Designing a small binder for GDP-mannose 4,6-dehydratase

The target is a bacterial GDP-mannose 4,6-dehydratase.

Target sequence: MPQKKKIAFITGVTGQDGSYLAEFLLNKNYHVYGLLRRKSKPDLGNAAHLLHHIDLAYGDLSDQSCLNMYISKIKPDEIYNLGAQSHVHESWHQPLATADQTGMGALRIFEAVRNLHPKAKVYQASTSELYGETTITPQDENTSIHPANPYAAAKALAHFDAQIYRRSFGLFISTGILFNHESPRRSPDFVTRKVTLAAATIKLGLKKNIPLGQGGDPIINKDGKLELGSLDAKRDWGFAGDYVKAMWMMLQHDTPDDFVVATGKVHTVKDLARTAFKQVGLNWKDHVVINPKWVRPTETGPLVGDASKIKKTLGWQAETSFEQLISMMVKHDLELLKQQK

Starting binder, our first reference: DEDADRLIELIESGNFEELLKFVEKLDKEGKLTAEDINWTFIYVSIVAQELRLKGKLTPEQEKYAKKTLKALAEAAAKNPDFPFDLSGYLNQ

Predicted complex (target, then binder):
């Protein structure tokens, strides 16, 4: 006896998390809709391999009309607001667009749900960036929110509105306060992917078509070296595939809540470089140099999450070790770059 | 490029019958790159879905959108540079 498929609506479907979530939900026999921002000659990005498996909707989080239409016509059982793929660095250059799409976009979804489909269960993507330059460690769901950049400020608005709509209107809205999570689909603007791509680039001896990082600059310099900032900087890095499972588990629970999603373990940028270069048989010390312009005077205290609540409440914990994550990314990047050689 | 502009015009106007003819013409002429197949397939899917959700997709538009997606899937299947599996559309 076939059961009626659950319907999921994913914003940010072309991003790292959106693409992994779409795959996860398809394996759970969901009917998946993905919101795609309008542009000439559309591109599914990380979700391209899912082209005939999901339905697409053109829209923008700044457009209340399109969100109302899609939510009322699709009537999704579950909505995953992963937002436009937005980086902390980019939010400094486009603070108004960030505030509107990331912050107000969430509110537009909550309003559409409240007015047009209040039975929907909503996942709102929060972020460990909410904690800013906190001195409290580890961080949990009760740690003070102190955003230090426009991206974090927009996420704080969305986070507080999720709590307000949950409490005041009885809507099922859960937030995931996700610590850093990485994968082979991570943008090279992030230090994890920058390092794994650099290790692969250097191993293969590439002289042209060097991958580009932040600002459109090559990931290795003219001397063939990877330039990094502070090697002692620490992060809690998990695998995005594990983290999208947490998003789904939050919406299977009977009550909505806020949950930190994290590994609870820290690693330094030095650990990252050593691990990635070892995977390709290289000594990172021969290939990495410090760029003094990128060393930040406030690189202190780890951002590390206390995931006790999600473990106790939902039974979720990170399943992929740091070493497994970096190995996965390096193997992927070697294969990718061999095809381009 | 004039071919890309014509594809976009036919898709955005919902003229899927003429779109099918033009796609088939470009395919016969060997002008459909893997990139052209990919973005065209996506855009037809999106515009047809938008019309369907608005209640404005006619039976003829549905018919020819499906035929166009099948034609693009057939073009993808014989293009060695096309990296994705569209075989699910070959049987509709």
């Amino acid at each position: 006896m076939p059961q009626k498929k659950k319907i999921a609506f994913i914003t940010g479907v072309t991003g790292q998390d959106g693409s992994y979530l779409a795959e996860f939900l398809l394996n759970k026999n969901y009917h998946v809709y993905g919101l795609l921002r309008r542009k000439s000659k559309p591109d599914l990005g990380n979700a391209a391999h899912l082209l005939h498996h999901i339905d697409l909707a053109y829209g923008d989080l700044s457009d209340q009309s399109c969100l109302n239409m899609y939510i009322s016509k699709i009537k999704p059982d579950e909505i995953y607001n992963l937002g436009a793929q937005s980086h902390v660095h980019e939010s400094w250059h486009q603070p108004l667009a960030t505030a509107d799409q990331t912050g107000m976009g969430a509110l537009r979804i909550f309003e559409a749900v409240r007015n047009l489909h209040p039975k929907a269960k909503v996942y709102q993507a929060s972020t460990s960036e909410l904690y800013g330059e906190t001195t409290i460690t580890p961080q949990d769901e009760n740690t003070s929110i102190h955003p230090a950049n426009p991206y974090a400020a927009a996420k704080a608005l969305a986070h507080f509105d999720a709590q307000i709509y949950r409490r005041s209107f009885g809507l099922f809205i859960s937030t995931g306060i996700l610590f850093n999570h990485e994968s082979p689909r991570r943008s090279p603007d992030f230090v994890t992917r920058k390092v794994t791509l650099a290790a692969a680039t250097i191993k293969l001896g590439l002289k042209k078509n060097i991958p580009l990082g932040q600002g459109g600059d090559p990931i290795i310099n003219k001397d063939g070296k990877l330039e990094l900032g502070s090697l002692d900087a620490k992060r809690d890095w998990g695998f995005a595939g594990d983290y999208v499972k947490a998003m789904w588990m939050m919406l299977q629970h009977d009550t909505p809540d806020d949950f930190v999603v994290a590994t609870g373990k820290v690693h330094t940028v030095k650990d990252l470089a050593r691990t990635a270069f070892k995977q390709v048989g290289l000594n990172w010390k021969d290939h990495v140099v410090i760029n003094p312009k990128w060393v930040r005077p406030t690189e202190t205290g780890p951002l590390v999450g206390d995931a006790s609540k999600i473990k106790k409440t939902l039974g979720w914990q990170a399943e992929t070790s740091f070493e497994q994550l970096i190995s996965m990314m390096v193997k992927h990047d070697l294969e990718l770059l061999k095809q381009q050689k | 490029d004039e071919d890309a502009d014509r594809l976009i015009e036919l898709i955005e106007s919902g003229n899927f019958e003429e779109l099918l003819k033009f796609v088939e013409k470009l395919d016969k002429e060997g002008k459909l790159t893997a990139e052209d197949i990919n973005w065209t397939f996506i855009y037809v899917s999106i515009v047809a879905q938008e019309l369907r959700l608005k209640g404005k997709l006619t039976p003829e538009q549905e018919k020819y959108a499906k035929k166009t997606l099948k034609a693009l899937a057939e073009a993808a299947a014989k293009n060695p540079d096309f990296p994705f599996d569209l075989s699910g559309y070959l049987n509709q």

Nothing here is measured: every structure and outcome is a computed prediction.

The first design changes binder glutamine 49 to threonine. The glutamine, in helix 3, grazes the target's Tyr33, Asp55 and Leu56. Does this replacement leave the target more firmly bound?

Result: Yes, more firmly, in the prediction, and this becomes the reference. Thr49 grazes the same residues, so the contacts don't explain the gain.

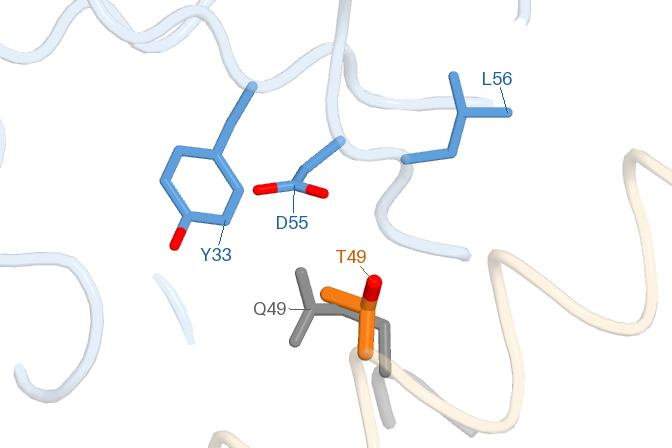
Glutamine 49 to threonine, with the old side chain gray, the new one orange, and target Tyr33, Asp55 and Leu56 blue. Only one of the repeated predictions is pictured each time, with dashes for its possible hydrogen bonds; some don't hold up in repeat predictions, and the text doesn't count them.

In binder helix 3, we change isoleucine 42 to valine and lysine 54 to arginine. Ile42 rests against target Pro42, Asp43, Leu44 and Leu51, while Lys54 brushes target Met69. True or false: this design would outperform the reference?

Result: False, the two are predicted to roughly tie, and the reference stays. Val42 keeps the nonpolar partners but loses Asp43, and Arg54 settles against Met69. The replacements may be harmless or may offset each other.

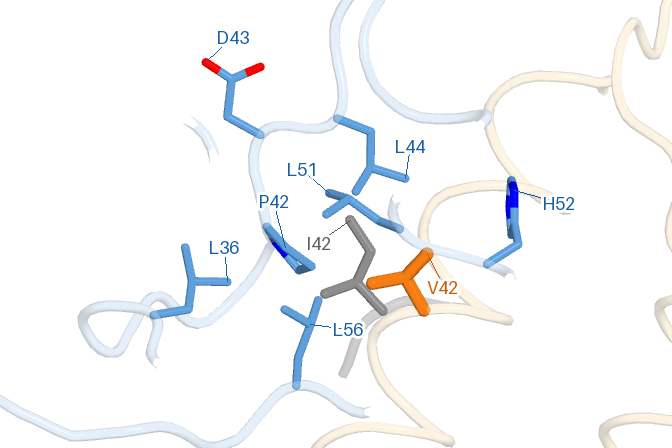
Isoleucine 42 to valine, near target Pro42, Asp43, Leu44 and Leu51.

In binder helix 5, we change glycine 88 to aspartate and tyrosine 89 to phenylalanine. Gly88 skims target His52, and Tyr89 leans on it. Is binding enhanced?

Result: Yes, predicted binding is enhanced, and both replacements carry forward. Phe89 stays on His52, binder Phe41 joins it, and Asp88 lightly contacts target His52 and His53. A snugger fit around these histidines may help, though neither replacement can be credited alone.

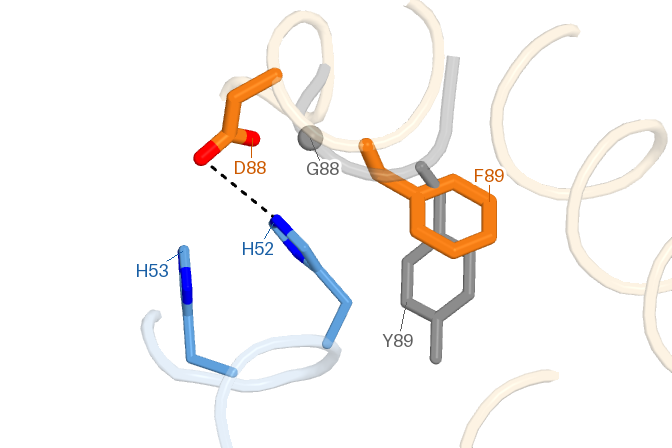
Glycine 88 to aspartate and tyrosine 89 to phenylalanine, with target His52 and His53.

This design changes binder isoleucine 42 to glutamate, where it meets target Pro42, Asp43, Leu44 and Leu51. Does that make a better binder?

Result: No, a far worse one by prediction, so the reference stands. No reliable bound arrangement emerges. The likely trouble is burying a negative charge among nonpolar side chains, beside the already negative Asp43.

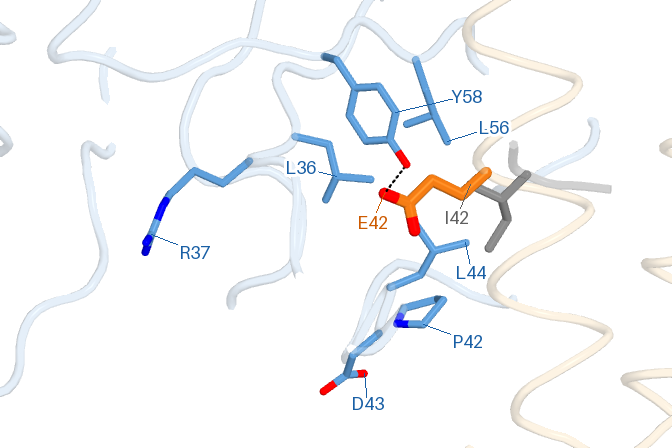
Isoleucine 42 to glutamate, near target Pro42, Asp43, Leu44 and Leu56.

In binder helix 3, we change tryptophan 39 to phenylalanine and threonine 49 to glutamine. Trp39 lies against target Lys41 and Pro42, and Thr49 grazes target Tyr33, Asp55 and Leu56. Is this likely to hurt the interaction?

Result: Yes, it is predicted to hurt badly, and neither replacement is kept. The binder cannot be placed with confidence. A smaller ring may cover Lys41 and Pro42 less well, but the design also undoes the helpful Thr49.

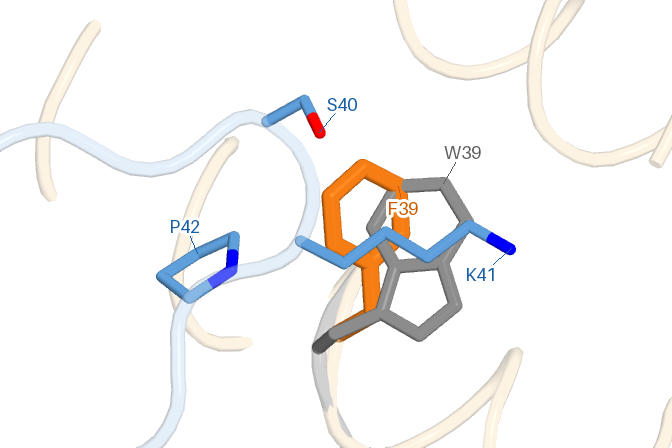
Tryptophan 39 to phenylalanine, overlaid on the reference pose, with target Ser40, Lys41 and Pro42.

Now we pair threonine 49 to glutamine with leucine 53 to serine. Binder Thr49 skims the target's strands, while Leu53, a turn further along, nestles against Tyr70, Lys73 and Ile74 on a target helix. Is the target held more firmly?

Result: No, much less firmly in the prediction, and the reference stays. There is no dependable pose to inspect. Serine is probably too small and polar to replace leucine's packing, although losing Thr49 clouds the blame.

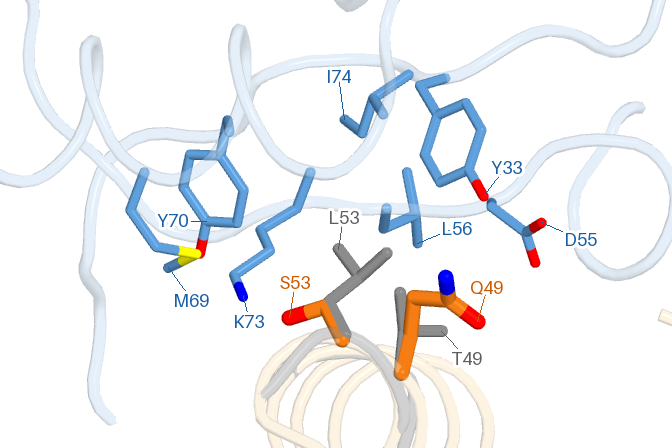
Leucine 53 to serine and threonine 49 to glutamine, overlaid on the reference pose, near target Tyr33, Asp55, Leu56, Tyr70, Lys73 and Ile74.

In a binder loop, we change leucine 86 to serine. The leucine sits against target Leu51. True or false: this design would beat the reference?

Result: False, it is expected to underperform and is dropped. Ser86 finds no lasting contact, and the pose shifts. Binder Asn38 gains hydrogen bonds to the target backbone at Pro42 and Leu44, but binder Ile42 leaves Leu51, and binder Tyr43 leaves target Pro42 and Tyr58. The leucine pair may help hold the binder in position.

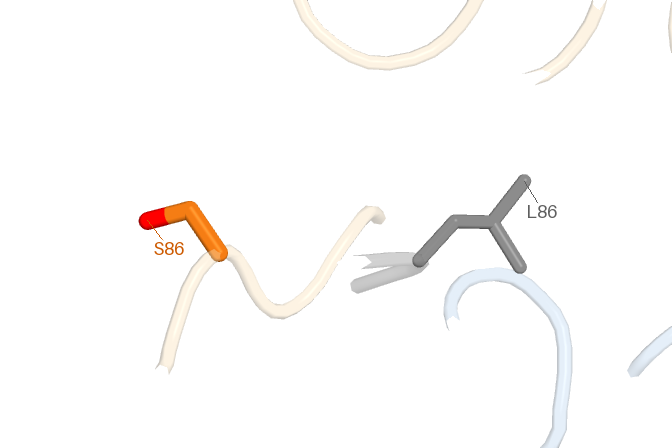
Leucine 86 to serine, with the reference overlaid on the new pose and no target residue near enough to draw.

This design changes leucine 20 to alanine, asparagine 38 to lysine and lysine 78 to arginine, in binder helices 2, 3 and 4 respectively. Asn38 just reaches target Asp43 and Leu51, while the others make no consistent contact. Is binding enhanced?

Result: Yes, computed binding is enhanced, and all three enter the reference. Lys38 forms a salt bridge with Asp43, while Ala20 and Arg78 stay off the interface. Pairing opposite charges is the plausible cause, though no design isolates it.

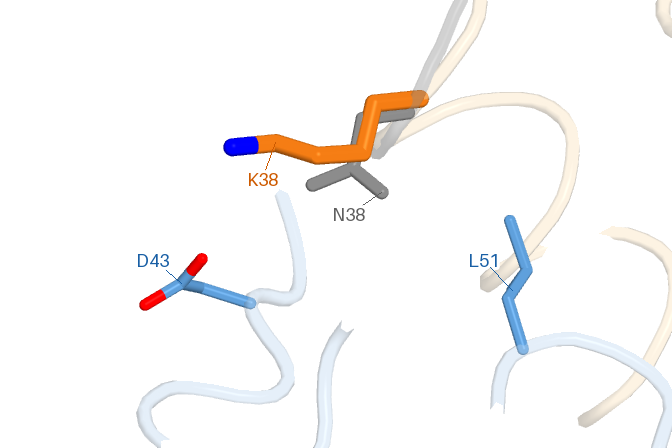
Asparagine 38 to lysine, with target Asp43 and Leu51.

Here we change glutamate 50 to aspartate in helix 3 and glutamine 92 to isoleucine at the binder's tail. Glu50 lightly contacts target Arg38, Met69 and Tyr70, and Gln92 brushes target His52. Does this make a better binder?

Result: No, the prediction is a much worse one, with no trustworthy pose, so the reference holds. Aspartate keeps the charge but may fall short of Arg38. Ile92 could also be responsible.

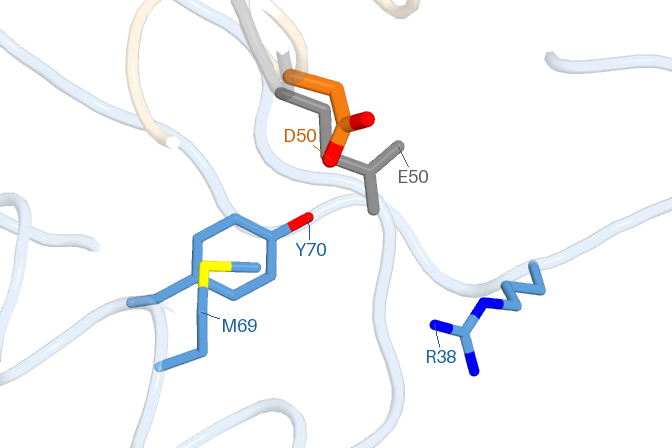
Glutamate 50 to aspartate, with target Arg38, Met69 and Tyr70.

Now the binder replacements are threonine 49 to glutamine, phenylalanine 89 to tyrosine and glutamine 92 to asparagine. Thr49 grazes the target's strands, Phe89 presses on target His52, and Gln92 skims that histidine. Is the interaction likely to suffer?

Result: Yes, it is predicted to suffer greatly, and none is kept. Gln49 touches the strands much as threonine does, but Tyr89 and Asn92 have no stable contact. Binder Phe41 leaves His52, and binder Asp88 loses the hydrogen bonds it makes to target His52 and His53 in the reference. Binder Asp85 and Leu86 pick up His52, apparently without compensating, though the loss of Thr49 may also matter.

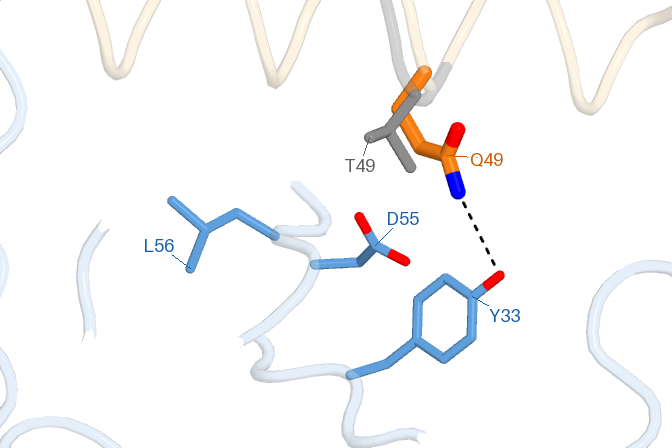
Threonine 49 to glutamine, with target Tyr33, Asp55 and Leu56.

In binder helix 4, we change alanine 76 to glycine. The alanine has no regular contact with the target. Is the target bound more firmly?

Result: No, about as firmly in the prediction, so the reference stays. Gly76 is also off the interface, which probably explains the tie, although binder Phe84 loses its packing with target His49.

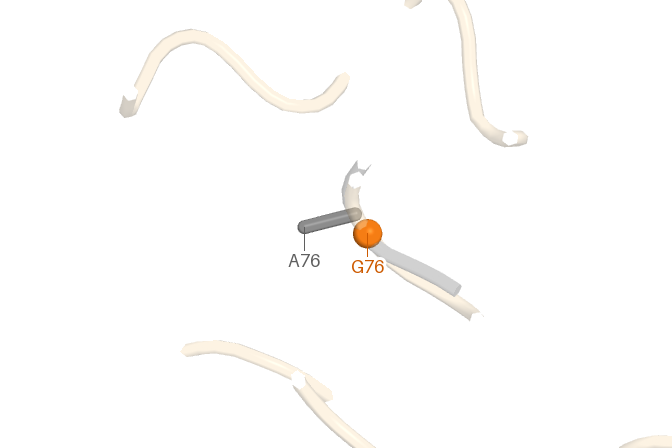
Alanine 76 to glycine, with no target residue close enough to show.

This design changes binder phenylalanine 41 to tryptophan, glutamate 50 to isoleucine and phenylalanine 84 to tyrosine. In helix 3, Phe41 covers target Leu51 and His52, and Glu50 brushes target Arg38, Met69 and Tyr70. Phe84, in a loop, rests on target Ala48 and His49. True or false: this would outperform the reference?

Result: False, it is predicted to fall far behind and is set aside. No convincing complex forms. The larger rings may crowd the target loop, but their effects can't be separated from the loss of Glu50.

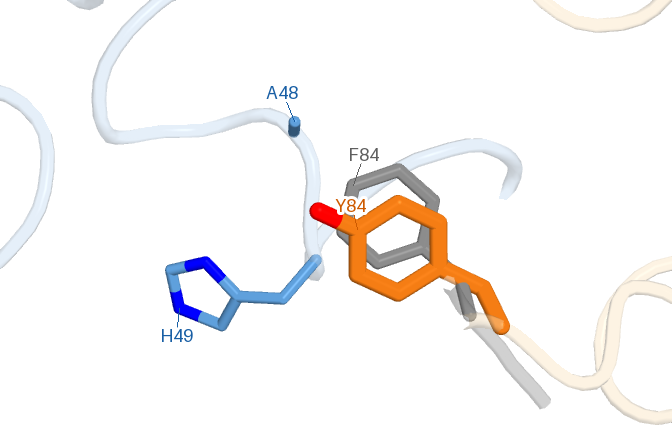
Phenylalanine 84 to tyrosine, overlaid on the reference pose, with target Ala48 and His49.

Two binder neighbors change together: threonine 49 to tyrosine and glutamate 50 to isoleucine. Both old residues touch the target lightly, Thr49 at its strands and Glu50 around its Arg38. Is binding enhanced?

Result: No, modelled binding is sharply diminished, and the reference stands. The binder's placement is uncertain. Tyrosine may be too bulky here, or removing the neighboring charge may account for the drop.

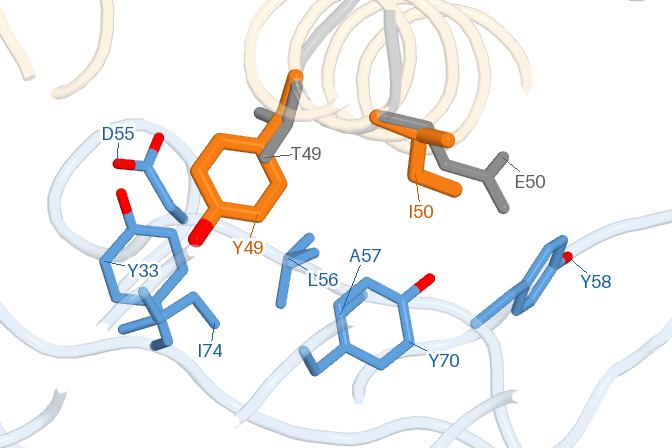
Threonine 49 to tyrosine and glutamate 50 to isoleucine, overlaid on the reference pose, near target Tyr33, Asp55, Leu56, Tyr58 and Tyr70.

Here we change binder isoleucine 42 to glutamine, at its seat on target Pro42, Asp43, Leu44 and Leu51. Does this improve the binder?

Result: No, it is predicted to be far worse, and Ile42 stays. Gln42 still lies against Pro42, Leu44 and Leu51, but binder Trp39 loses target Pro42, and binder Asp88 loses its hydrogen bond to target His53. Alongside the glutamate and valine designs, this suggests the patch wants a nonpolar side chain and rejects even an uncharged polar one.

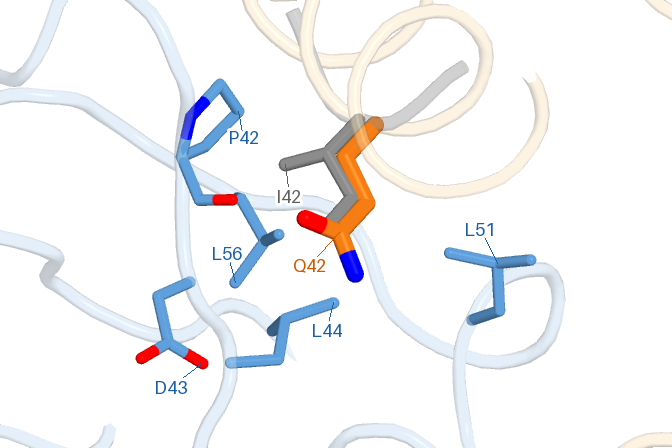
Isoleucine 42 to glutamine, with target Pro42, Asp43, Leu44, Leu51 and Leu56.

This design changes only binder glutamate 50 to isoleucine, beside target Arg38, Met69 and Tyr70. Is that likely to hurt the interaction?

Result: Yes, it is expected to hurt severely, and the reference stays. No credible pose is found, so this replacement could by itself explain both earlier drops involving it. Glu50's light contacts don't account for so large an effect. It does form a salt bridge with Arg38 in the starting design, suggesting that its charge matters.

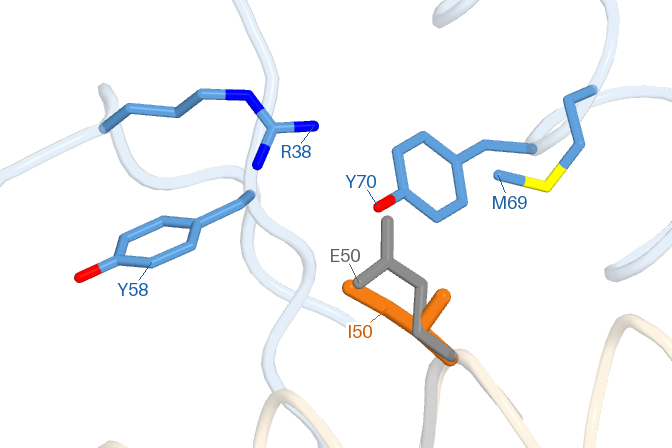
Glutamate 50 to isoleucine, overlaid on the reference pose, with target Arg38, Tyr58, Met69 and Tyr70.

The best design overall carries Ala20, Lys38, Thr49, Arg78, Asp88 and Phe89. It is predicted to bind far better than the start, with a confidently modelled interface.

Its sequence: DEDADRLIELIESGNFEELAKFVEKLDKEGKLTAEDIKWTFIYVSIVATELRLKGKLTPEQEKYAKKTLKALAEAAARNPDFPFDLSDFLNQ

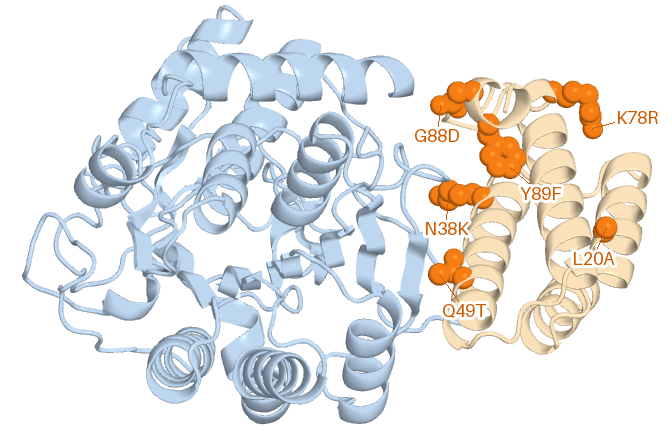
The whole final complex, with the target pale blue, the binder pale orange, and side chains that differ from the start as orange spheres.

The predictions favor a binder whose helix 3 presents a largely nonpolar face. Binder Trp39, Ile42, Tyr43 and Ile46 gather around target Pro42, and binder Leu53 meets target Tyr70, Lys73 and Ile74. Complementary charges border this face: binder Lys38 pairs with target Asp43, binder Arg52 pairs with target Asp55, and binder Glu50 lies near target Arg38. At binder position 49, compact threonine is preferred to glutamine.

Along the target loop from Ala48 to His53, the favored binder places phenylalanines at 41, 84 and 89 and a hydrogen-bonding aspartate at 88, and keeps leucine at 86. The clearest things to avoid are polar side chains at binder position 42, serine at 86 and isoleucine at 50. Shrinking binder Trp39, Glu50 or Leu53, or enlarging Phe41 or Phe84, also looks risky, though those predictions come only from combined replacements.